# A nanobody against the RNA polymerase subunit Rpo4

The starting design is a nanobody that lies across a largely helical face of Rpo4, a DNA-directed RNA polymerase subunit from a Micrarchaeota archaeon.

Target: MQAISEKPVTLAEVTELLKKRQKEQRDGAPLSYEQQNTLDYAEKFAHVSVKDAAALRKKLEALGVLNEKQIVKLIDVLPSKEEDAKTILFQGGFSVEAEQLKQVVVLCKEYR

Starting nanobody: EVQLVESGGGLVQAGGSLRLSCVASGIDEDLISMAWYRQPPGNERDWVATILYDTLMYADSVKGRFTVSRDNAKNTLYLQMNSLEPEDTATYYCWDYERKIWGQGTLVTVSS

Modelled complex:
């Protein structure tokens, strides 16, 4: 996949999509082995509901300094320490101001 | 042209209270994503509080003493500061995340 315009998805969104597919397939074939494994993973590691993920996404976007990939990773991880958030944000050489790092952590902790 | 103008600063004794205002002019839209910062004399600008949609966030040093709020009918952001300490002495600035503009600042001096 090389399309830059394609929007990354959180684990919460994956869970919702696969549960919807599973519900529809109750009248037909069950989820594939790979789909069921993906659902099991997403349910185990998603920290937030899809509703809360959407709310956090809007707030992280409002800071105005994060790209979509960073935002999805922050939602899926919900770092509680600045060093963990820094690792997520600074992969690939990106930099964020120290106060923005604090704001990201405070915001993520609200959804833990 | 969009401008942010802070007011309400002054001299207050420790334990006192002040309410700061930040009036936004030249804006047709609601104040959605705003913050207060402060710069103590001779020091770097520090984050104080943020309002993002319905989320209020505070630096640890002011949590429980300061309250950020807004009145979109007046295009005004507020900072209610209670239980002031000498360490709160600083020039206070408002910040608009979307438009990336600062106000001019208002000086708060807290005496022992």
């Amino acid at each position: 996949m090389q399309a830059i315009s394609e929007k990354p998805v959180t684990l919460a969104e994956v869970t919702e999509l696969l549960k919807k597919r599973q519900k529809e397939q109750r009248d037909g074939a069950p989820l594939s082995y790979e789909q069921q494994n993906t659902l099991d993973y997403a349910e185990k590691f998603a920290h937030v509901s899809v509703k809360d993920a959407a709310a956090l996404r809007k707030k992280l976007e409002a800071l105005g300094v994060l790209n979509e990939k960073q935002i999805v990773k922050l939602i899926d991880v919900l770092p509680s320490k600045e060093e963990d958030a820094k690792t997520i944000l600074f992969q690939g050489g990106f930099s964020v101001e120290a106060e923005q790092l604090k704001q990201v952590v405070v915001l993520c902790k609200e959804y833990r | 042209e969009v401008q942010l103008v802070e007011s309400g600063g002054g001299l207050v004794q420790a334990g006192g209270s002040l309410r700061l205002s930040c009036v936004a002019s030249g804006i047709d839209e609601d104040l959605i994503s705003m913050a207060w910062y402060r710069q103590p004399p001779g020091n770097e600008r520090d984050w104080v509080a943020t309002i993002l949609y319905d989320t209020l966030m505070y630096a640890d040093s002011v949590k429980g003493r300061f309250t950020v709020s807004r009145d979109n009918a007046k295009n005004t952001l507020y900072l209610q500061m209670n239980s002031l300490e000498p360490e709160d002495t600083a020039t206070y600035y408002c910040w608009d995340y979307e438009r990336k503009i600062w106000g001019q600042g208002t000086l708060v001096t807290v005496s022992s």

Numbering is sequential along each chain, not by an antibody scheme. In the binder's CDR2, L52, Y53, D54 and T55 meet target K58, K59 and A62, while M57 covers target V106 and L107. Framework Y37 and W47 face target E99 and Q103, and CDR3 reaches target L63, G64 and Q103.

All structures, and all verdicts on whether binding rises, falls or holds, come from computation rather than measurement. Each candidate carries mutations in the binder and is compared with its parent, the best design so far.

## 1. T50S and M57W

In CDR2, T50 grazes target Q103, and M57 rests on V106 and L107. Mutating both brings a large predicted loss. No reliable pose emerges. Tryptophan may be too bulky here, but its effect cannot be separated from serine's.

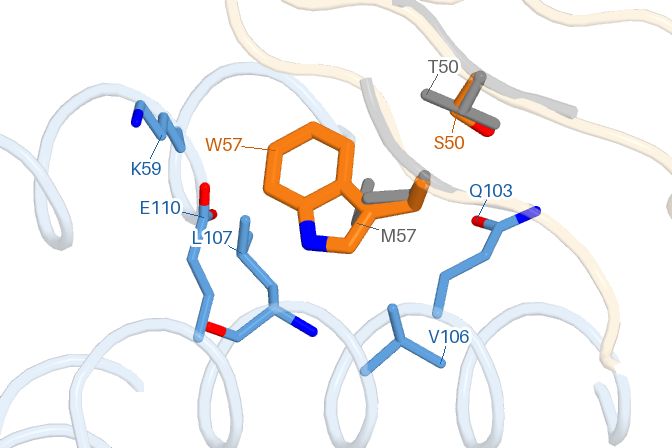
T50S and M57W, laid onto the parent's pose near target Q103, V106 and L107, with old side chains gray, new ones orange and target residues blue. Here and below, any dashes link polar atoms that lie close in one sampled model; the text counts only contacts that most of the models share.

## 2. L52A and R99Y

L52 touches target A62, whereas the binder's R99, in CDR3, has no lasting partner. The pair is predicted to be severely damaging, and the binder's placement becomes uncertain. Alanine may leave too little nonpolar surface, though the tyrosine could also be responsible.

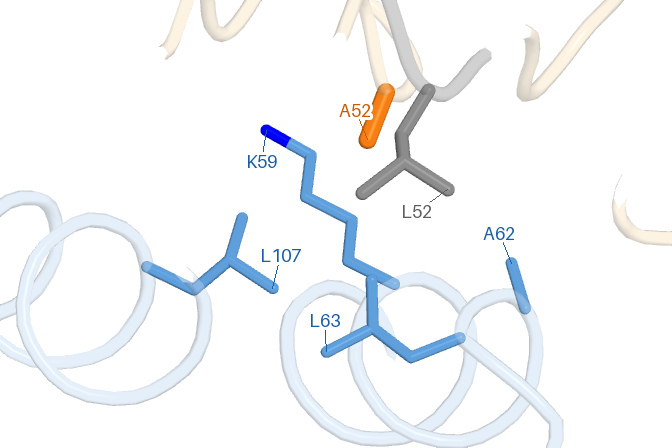
L52A beside target K59, A62, L63 and L107.

## 3. L52M and D54S

This candidate alters the leucine against target A62 along with D54, which forms a salt bridge to target K59. A predicted loss follows, without a dependable pose. Serine cannot supply the lost charge, which may matter, as may methionine's longer reach.

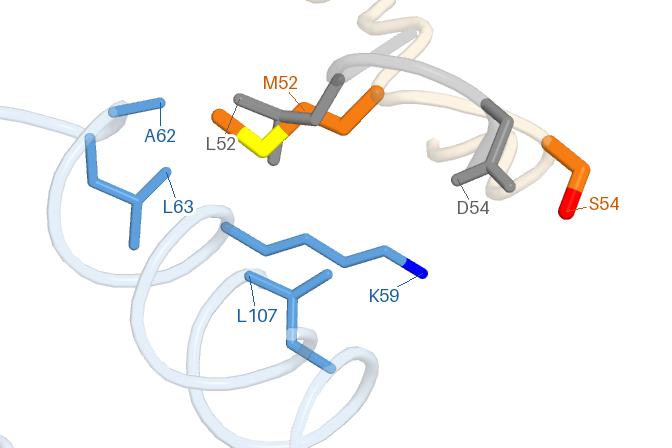
L52M and D54S near target K59 and A62.

## 4. M57V

The methionine over target V106 and L107 becomes a short, branched valine. The mutation is predicted to be tolerated, and the parent stays. Valine contacts target K102, Q103 and V106, while binder T55 picks up L107, perhaps compensating for the shorter side chain.

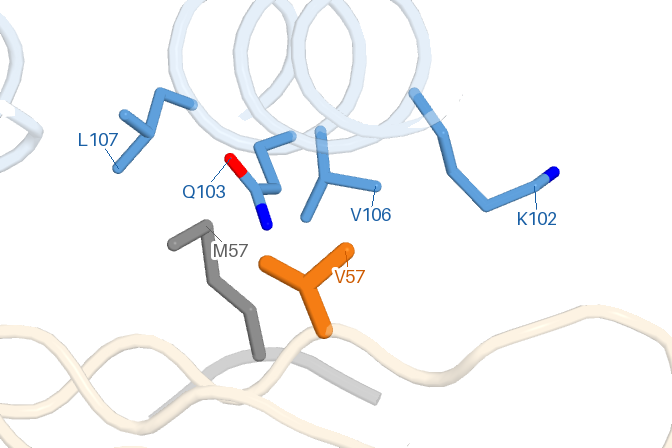
M57V with target K102, Q103, V106 and L107.

## 5. T50Y and T55E

T50 lies at the edge of target Q103, and T55 hydrogen-bonds to target K59. Replacing both threonines is predicted to be highly damaging. The complex has no trustworthy pose; either larger side chain might crowd the interface.

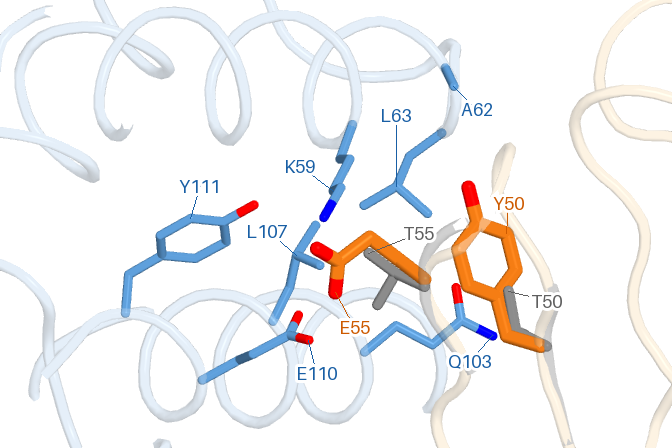
T50Y and T55E, laid onto the parent's pose near target K59, Q103 and E110.

## 6. E29D and Y97N

E29, in CDR1, makes no steady contact, while Y97, in CDR3, leans on target L63 and Q103 and hydrogen-bonds to the latter. Together the mutations are predicted to be advantageous, and this candidate becomes the parent.

D29 remains unengaged, and N97 only brushes target A62 and L63. However, binder S33 now hydrogen-bonds to the A62 backbone, and T50 to Q103, although Y37 loses its own bond to Q103. Removing the ring may let the binder settle closer, but neither mutation is tested alone.

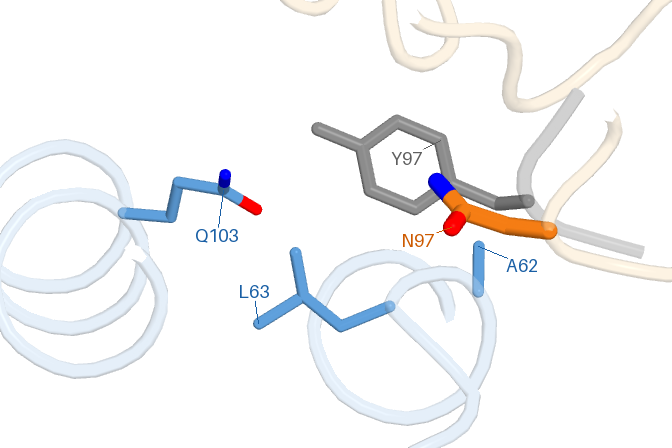
Y97N with target A62, L63 and Q103.

## 7. T55P and M57V

In the new parent, T55 hydrogen-bonds to target K59 and E110 and touches L107; M57 spans target Q103, V106 and L107. The predicted loss is large, and no credible pose is found. Proline, which lacks a hydroxyl and constrains the backbone, is the likelier cause, since M57V was tolerated in the earlier parent.

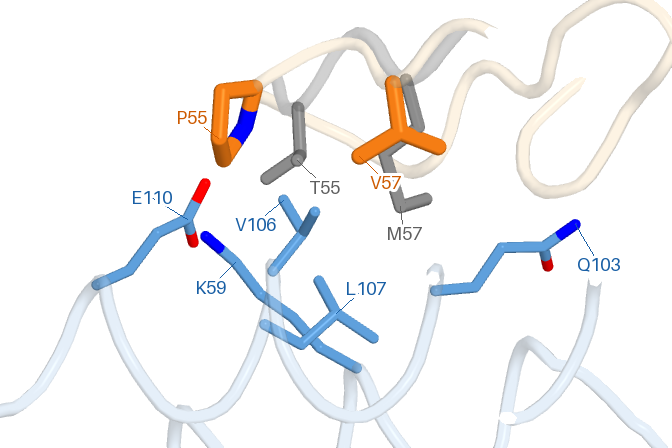
T55P and M57V, laid onto the parent's pose near target K59, V106, L107 and E110.

## 8. K100N

K100, in CDR3, donates a hydrogen bond to the backbone of target G64, in a loop. Asparagine is predicted to be damaging. It finds no stable partner, probably being too short, and although binder N97 bonds to the target's A62 backbone, S33 loses its hold there.

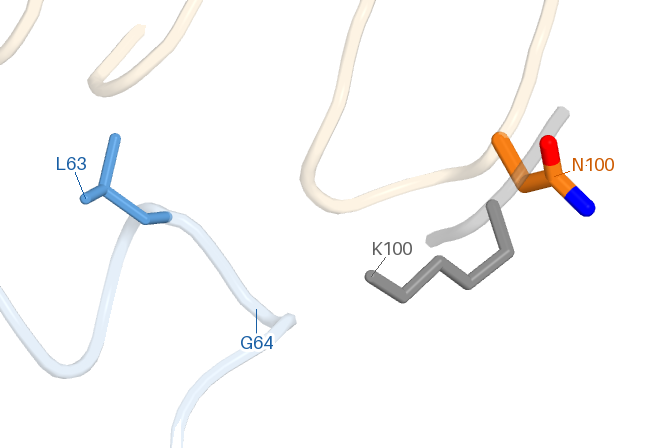
K100N beside target L63 and G64.

## 9. L52Y and D54W

L52 now nestles among target K59, A62, L63 and L107, while D54 pairs with K59. Introducing aromatic rings at both sites gives a large predicted loss and leaves the pose unresolved. Crowding and removal of the salt bridge are both plausible causes.

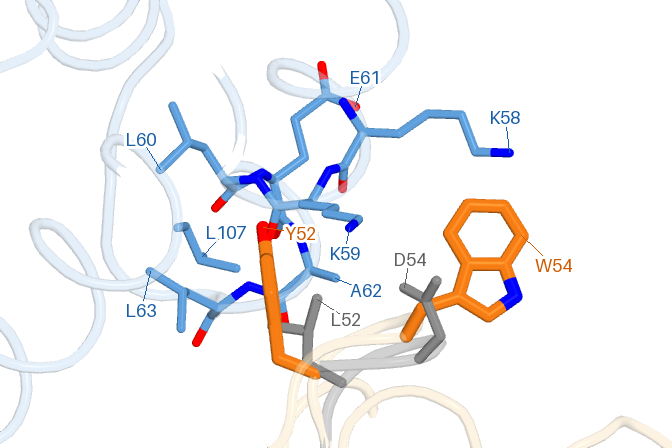
L52Y and D54W, laid onto the parent's pose near target K59, A62, L63 and L107.

## 10. Y53V

The ring of Y53 lies across target K58, K59 and A62. Valine here is predicted to be strongly damaging. It retains only K59, binder D54 approaches the like-charged target E110, and K100 loses its bond to target G64. A broad ring over the lysines' aliphatic stems may help hold the binder in register.

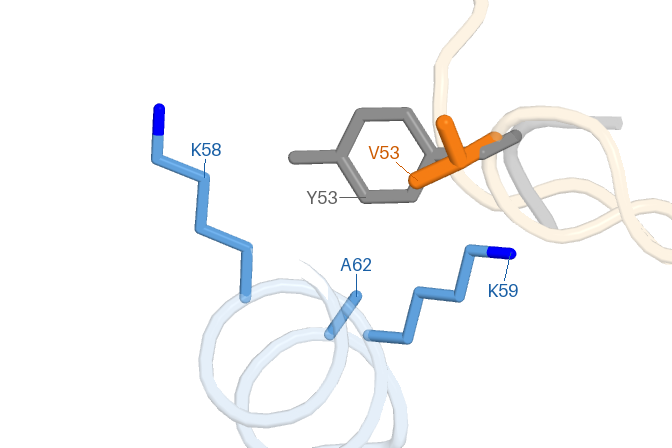
Y53V with target K58, K59 and A62.

## 11. T50D and D54R

T50 hydrogen-bonds to target Q103, and D54 neutralizes target K59. Mutating them together yields a predicted loss. In a changed pose, D50 takes over the K59 salt bridge but sits near the negative E110, while R54 has no steady partner. Either charge change could contribute.

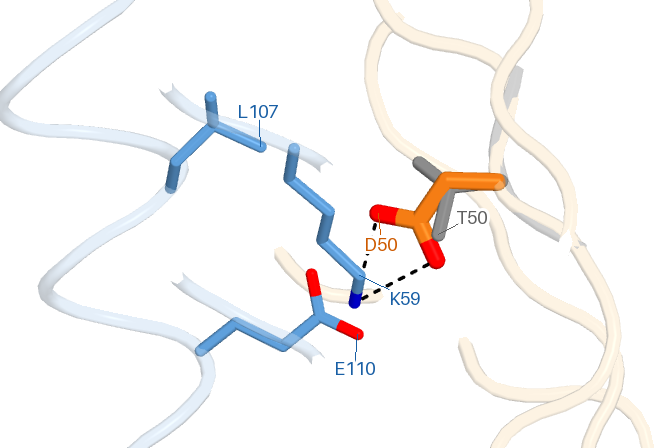
T50D with target K59, L107 and E110, the parent binder laid onto the new pose.

## 12. Y53S

The tyrosine covering target K58, K59 and A62 becomes a small, polar serine. This is predicted to be damaging. S53 makes no lasting contact, the salt bridge from binder D54 disappears, and T55 loses its contact with target L107 and its bond to E110. The ring again appears to support its neighbours, though the contacts do not explain why valine fares worse.

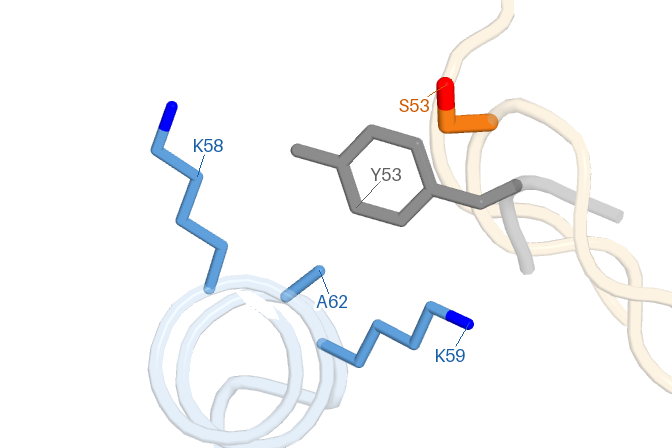
Y53S with target K58, K59 and A62.

## 13. Y53F and T55D

Y53 gives up its hydroxyl beside target K58, K59 and A62, and T55, bonded to target K59 and E110, gains a negative charge. The combination is predicted to be tolerated but is not carried forward. Phenylalanine keeps the tyrosine's contacts, suggesting that the ring is what matters. D55 replaces D54 as the partner of K59, a benefit possibly offset by its closeness to E110 and the loss of binder D60's salt bridge to target K102.

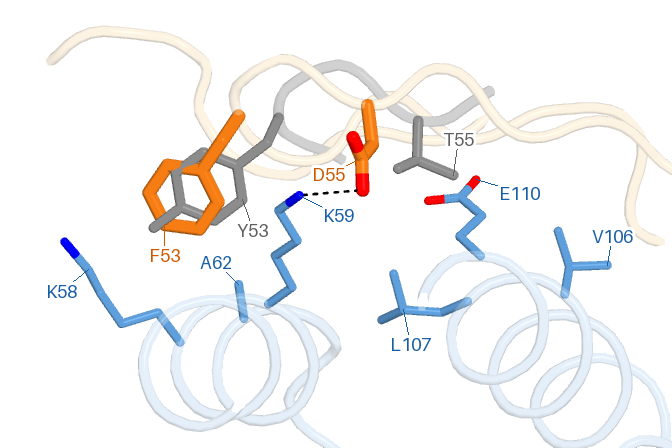
Y53F and T55D near target K58, K59, A62 and E110.

## 14. L52Y

Tyrosine alone replaces the leucine enclosed by target K59, A62, L63 and L107. A large predicted loss results, with no convincing pose. The ring probably does not fit, and this mutation could by itself account for the outcome of candidate 9.

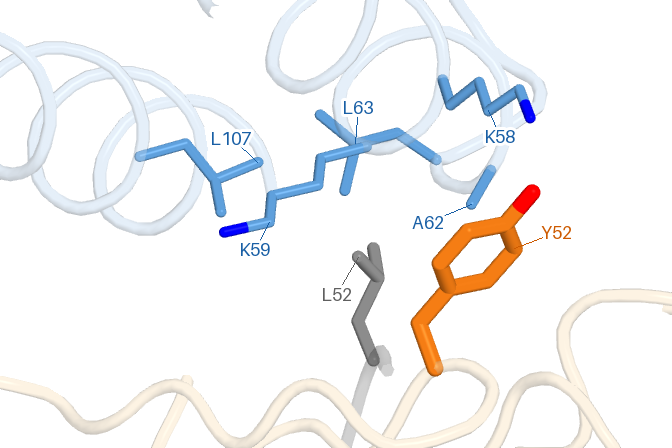
L52Y with target K58, K59, A62, L63 and L107.

## 15. T50D

The threonine bonded to target Q103 becomes aspartate, this time with D54 intact. Predicted binding is essentially unchanged, and the parent is kept. The pose shifts, with D50 again attracted to target K59 but close to E110, effects that may cancel. The comparison implicates D54R in the predicted loss of candidate 11.

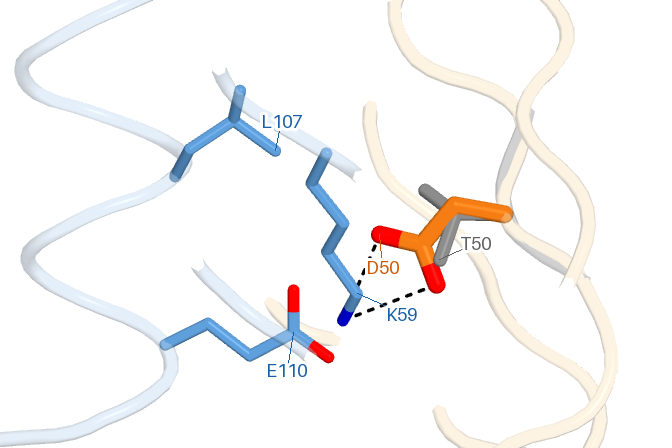
T50D with target K59, L107 and E110, the parent binder laid onto the new pose.

## 16. L52V

The leucine among target K59, A62, L63 and L107 is shortened by one carbon. This brings a predicted gain, and the mutation is kept. V52 touches only K59, binder E98 comes to rest on target A62, and Y53 leaves it. A compact branched side chain may relieve crowding while keeping bulk that alanine lacks, although the contacts alone do not explain the gain.

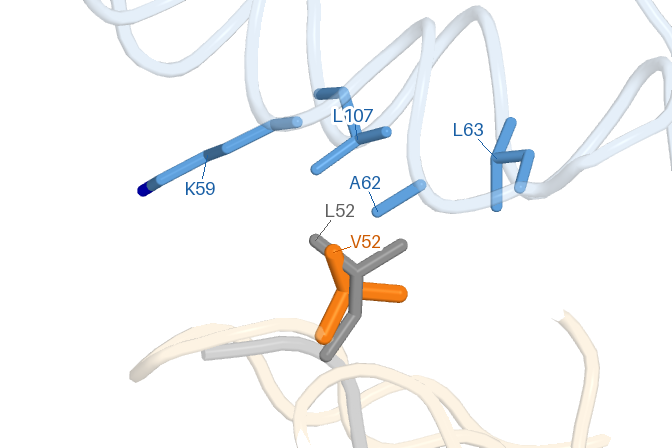
L52V with target K59, A62, L63 and L107.

## What Rpo4 wants from a binder

The best design carries E29D, L52V and Y97N. It shows a large predicted gain over the start, with a modelled interface of moderate confidence.

Final nanobody: EVQLVESGGGLVQAGGSLRLSCVASGIDDDLISMAWYRQPPGNERDWVATIVYDTLMYADSVKGRFTVSRDNAKNTLYLQMNSLEPEDTATYYCWDNERKIWGQGTLVTVSS

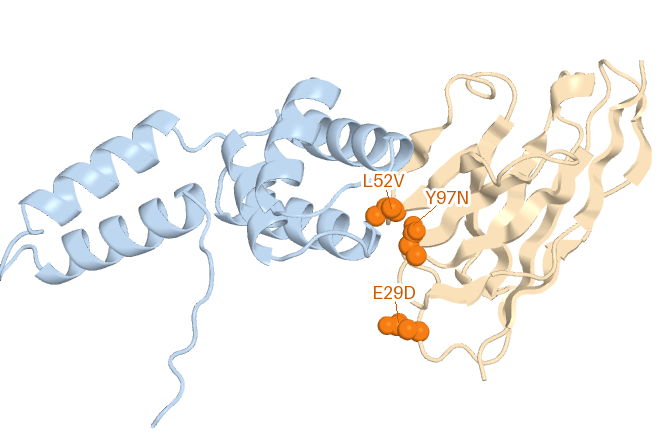
The final complex, with the target pale blue, the binder pale orange and the mutated side chains as orange spheres.

The predictions favor a CDR2 built around target K59: a compact, branched hydrophobe at binder position 52, an aromatic ring at 53, and a nearby carboxylate, normally D54. Threonines at 50 and 55 supply hydrogen bonds to target Q103, K59 and E110. Aspartate is tolerated at 50, and at 55 alongside Y53F, but brings no predicted gain, perhaps because E110 is so close.

Beyond this cluster, the predictions favor a moderate-sized hydrophobe at 57 over target V106 and a long donor, K100, reaching the G64 backbone. A smaller residue at 97 also appears favorable, though tested only with E29D. Binder S33 and E98 at target A62, W47 at E99 and Q103, and D60 at K102 complete the interface.

The clearest things to avoid are tyrosine at 52, removal of the ring at 53, and asparagine at 100. Paired mutations also caution against arginine at 54, proline at 55, and bulky residues at 50 or 57.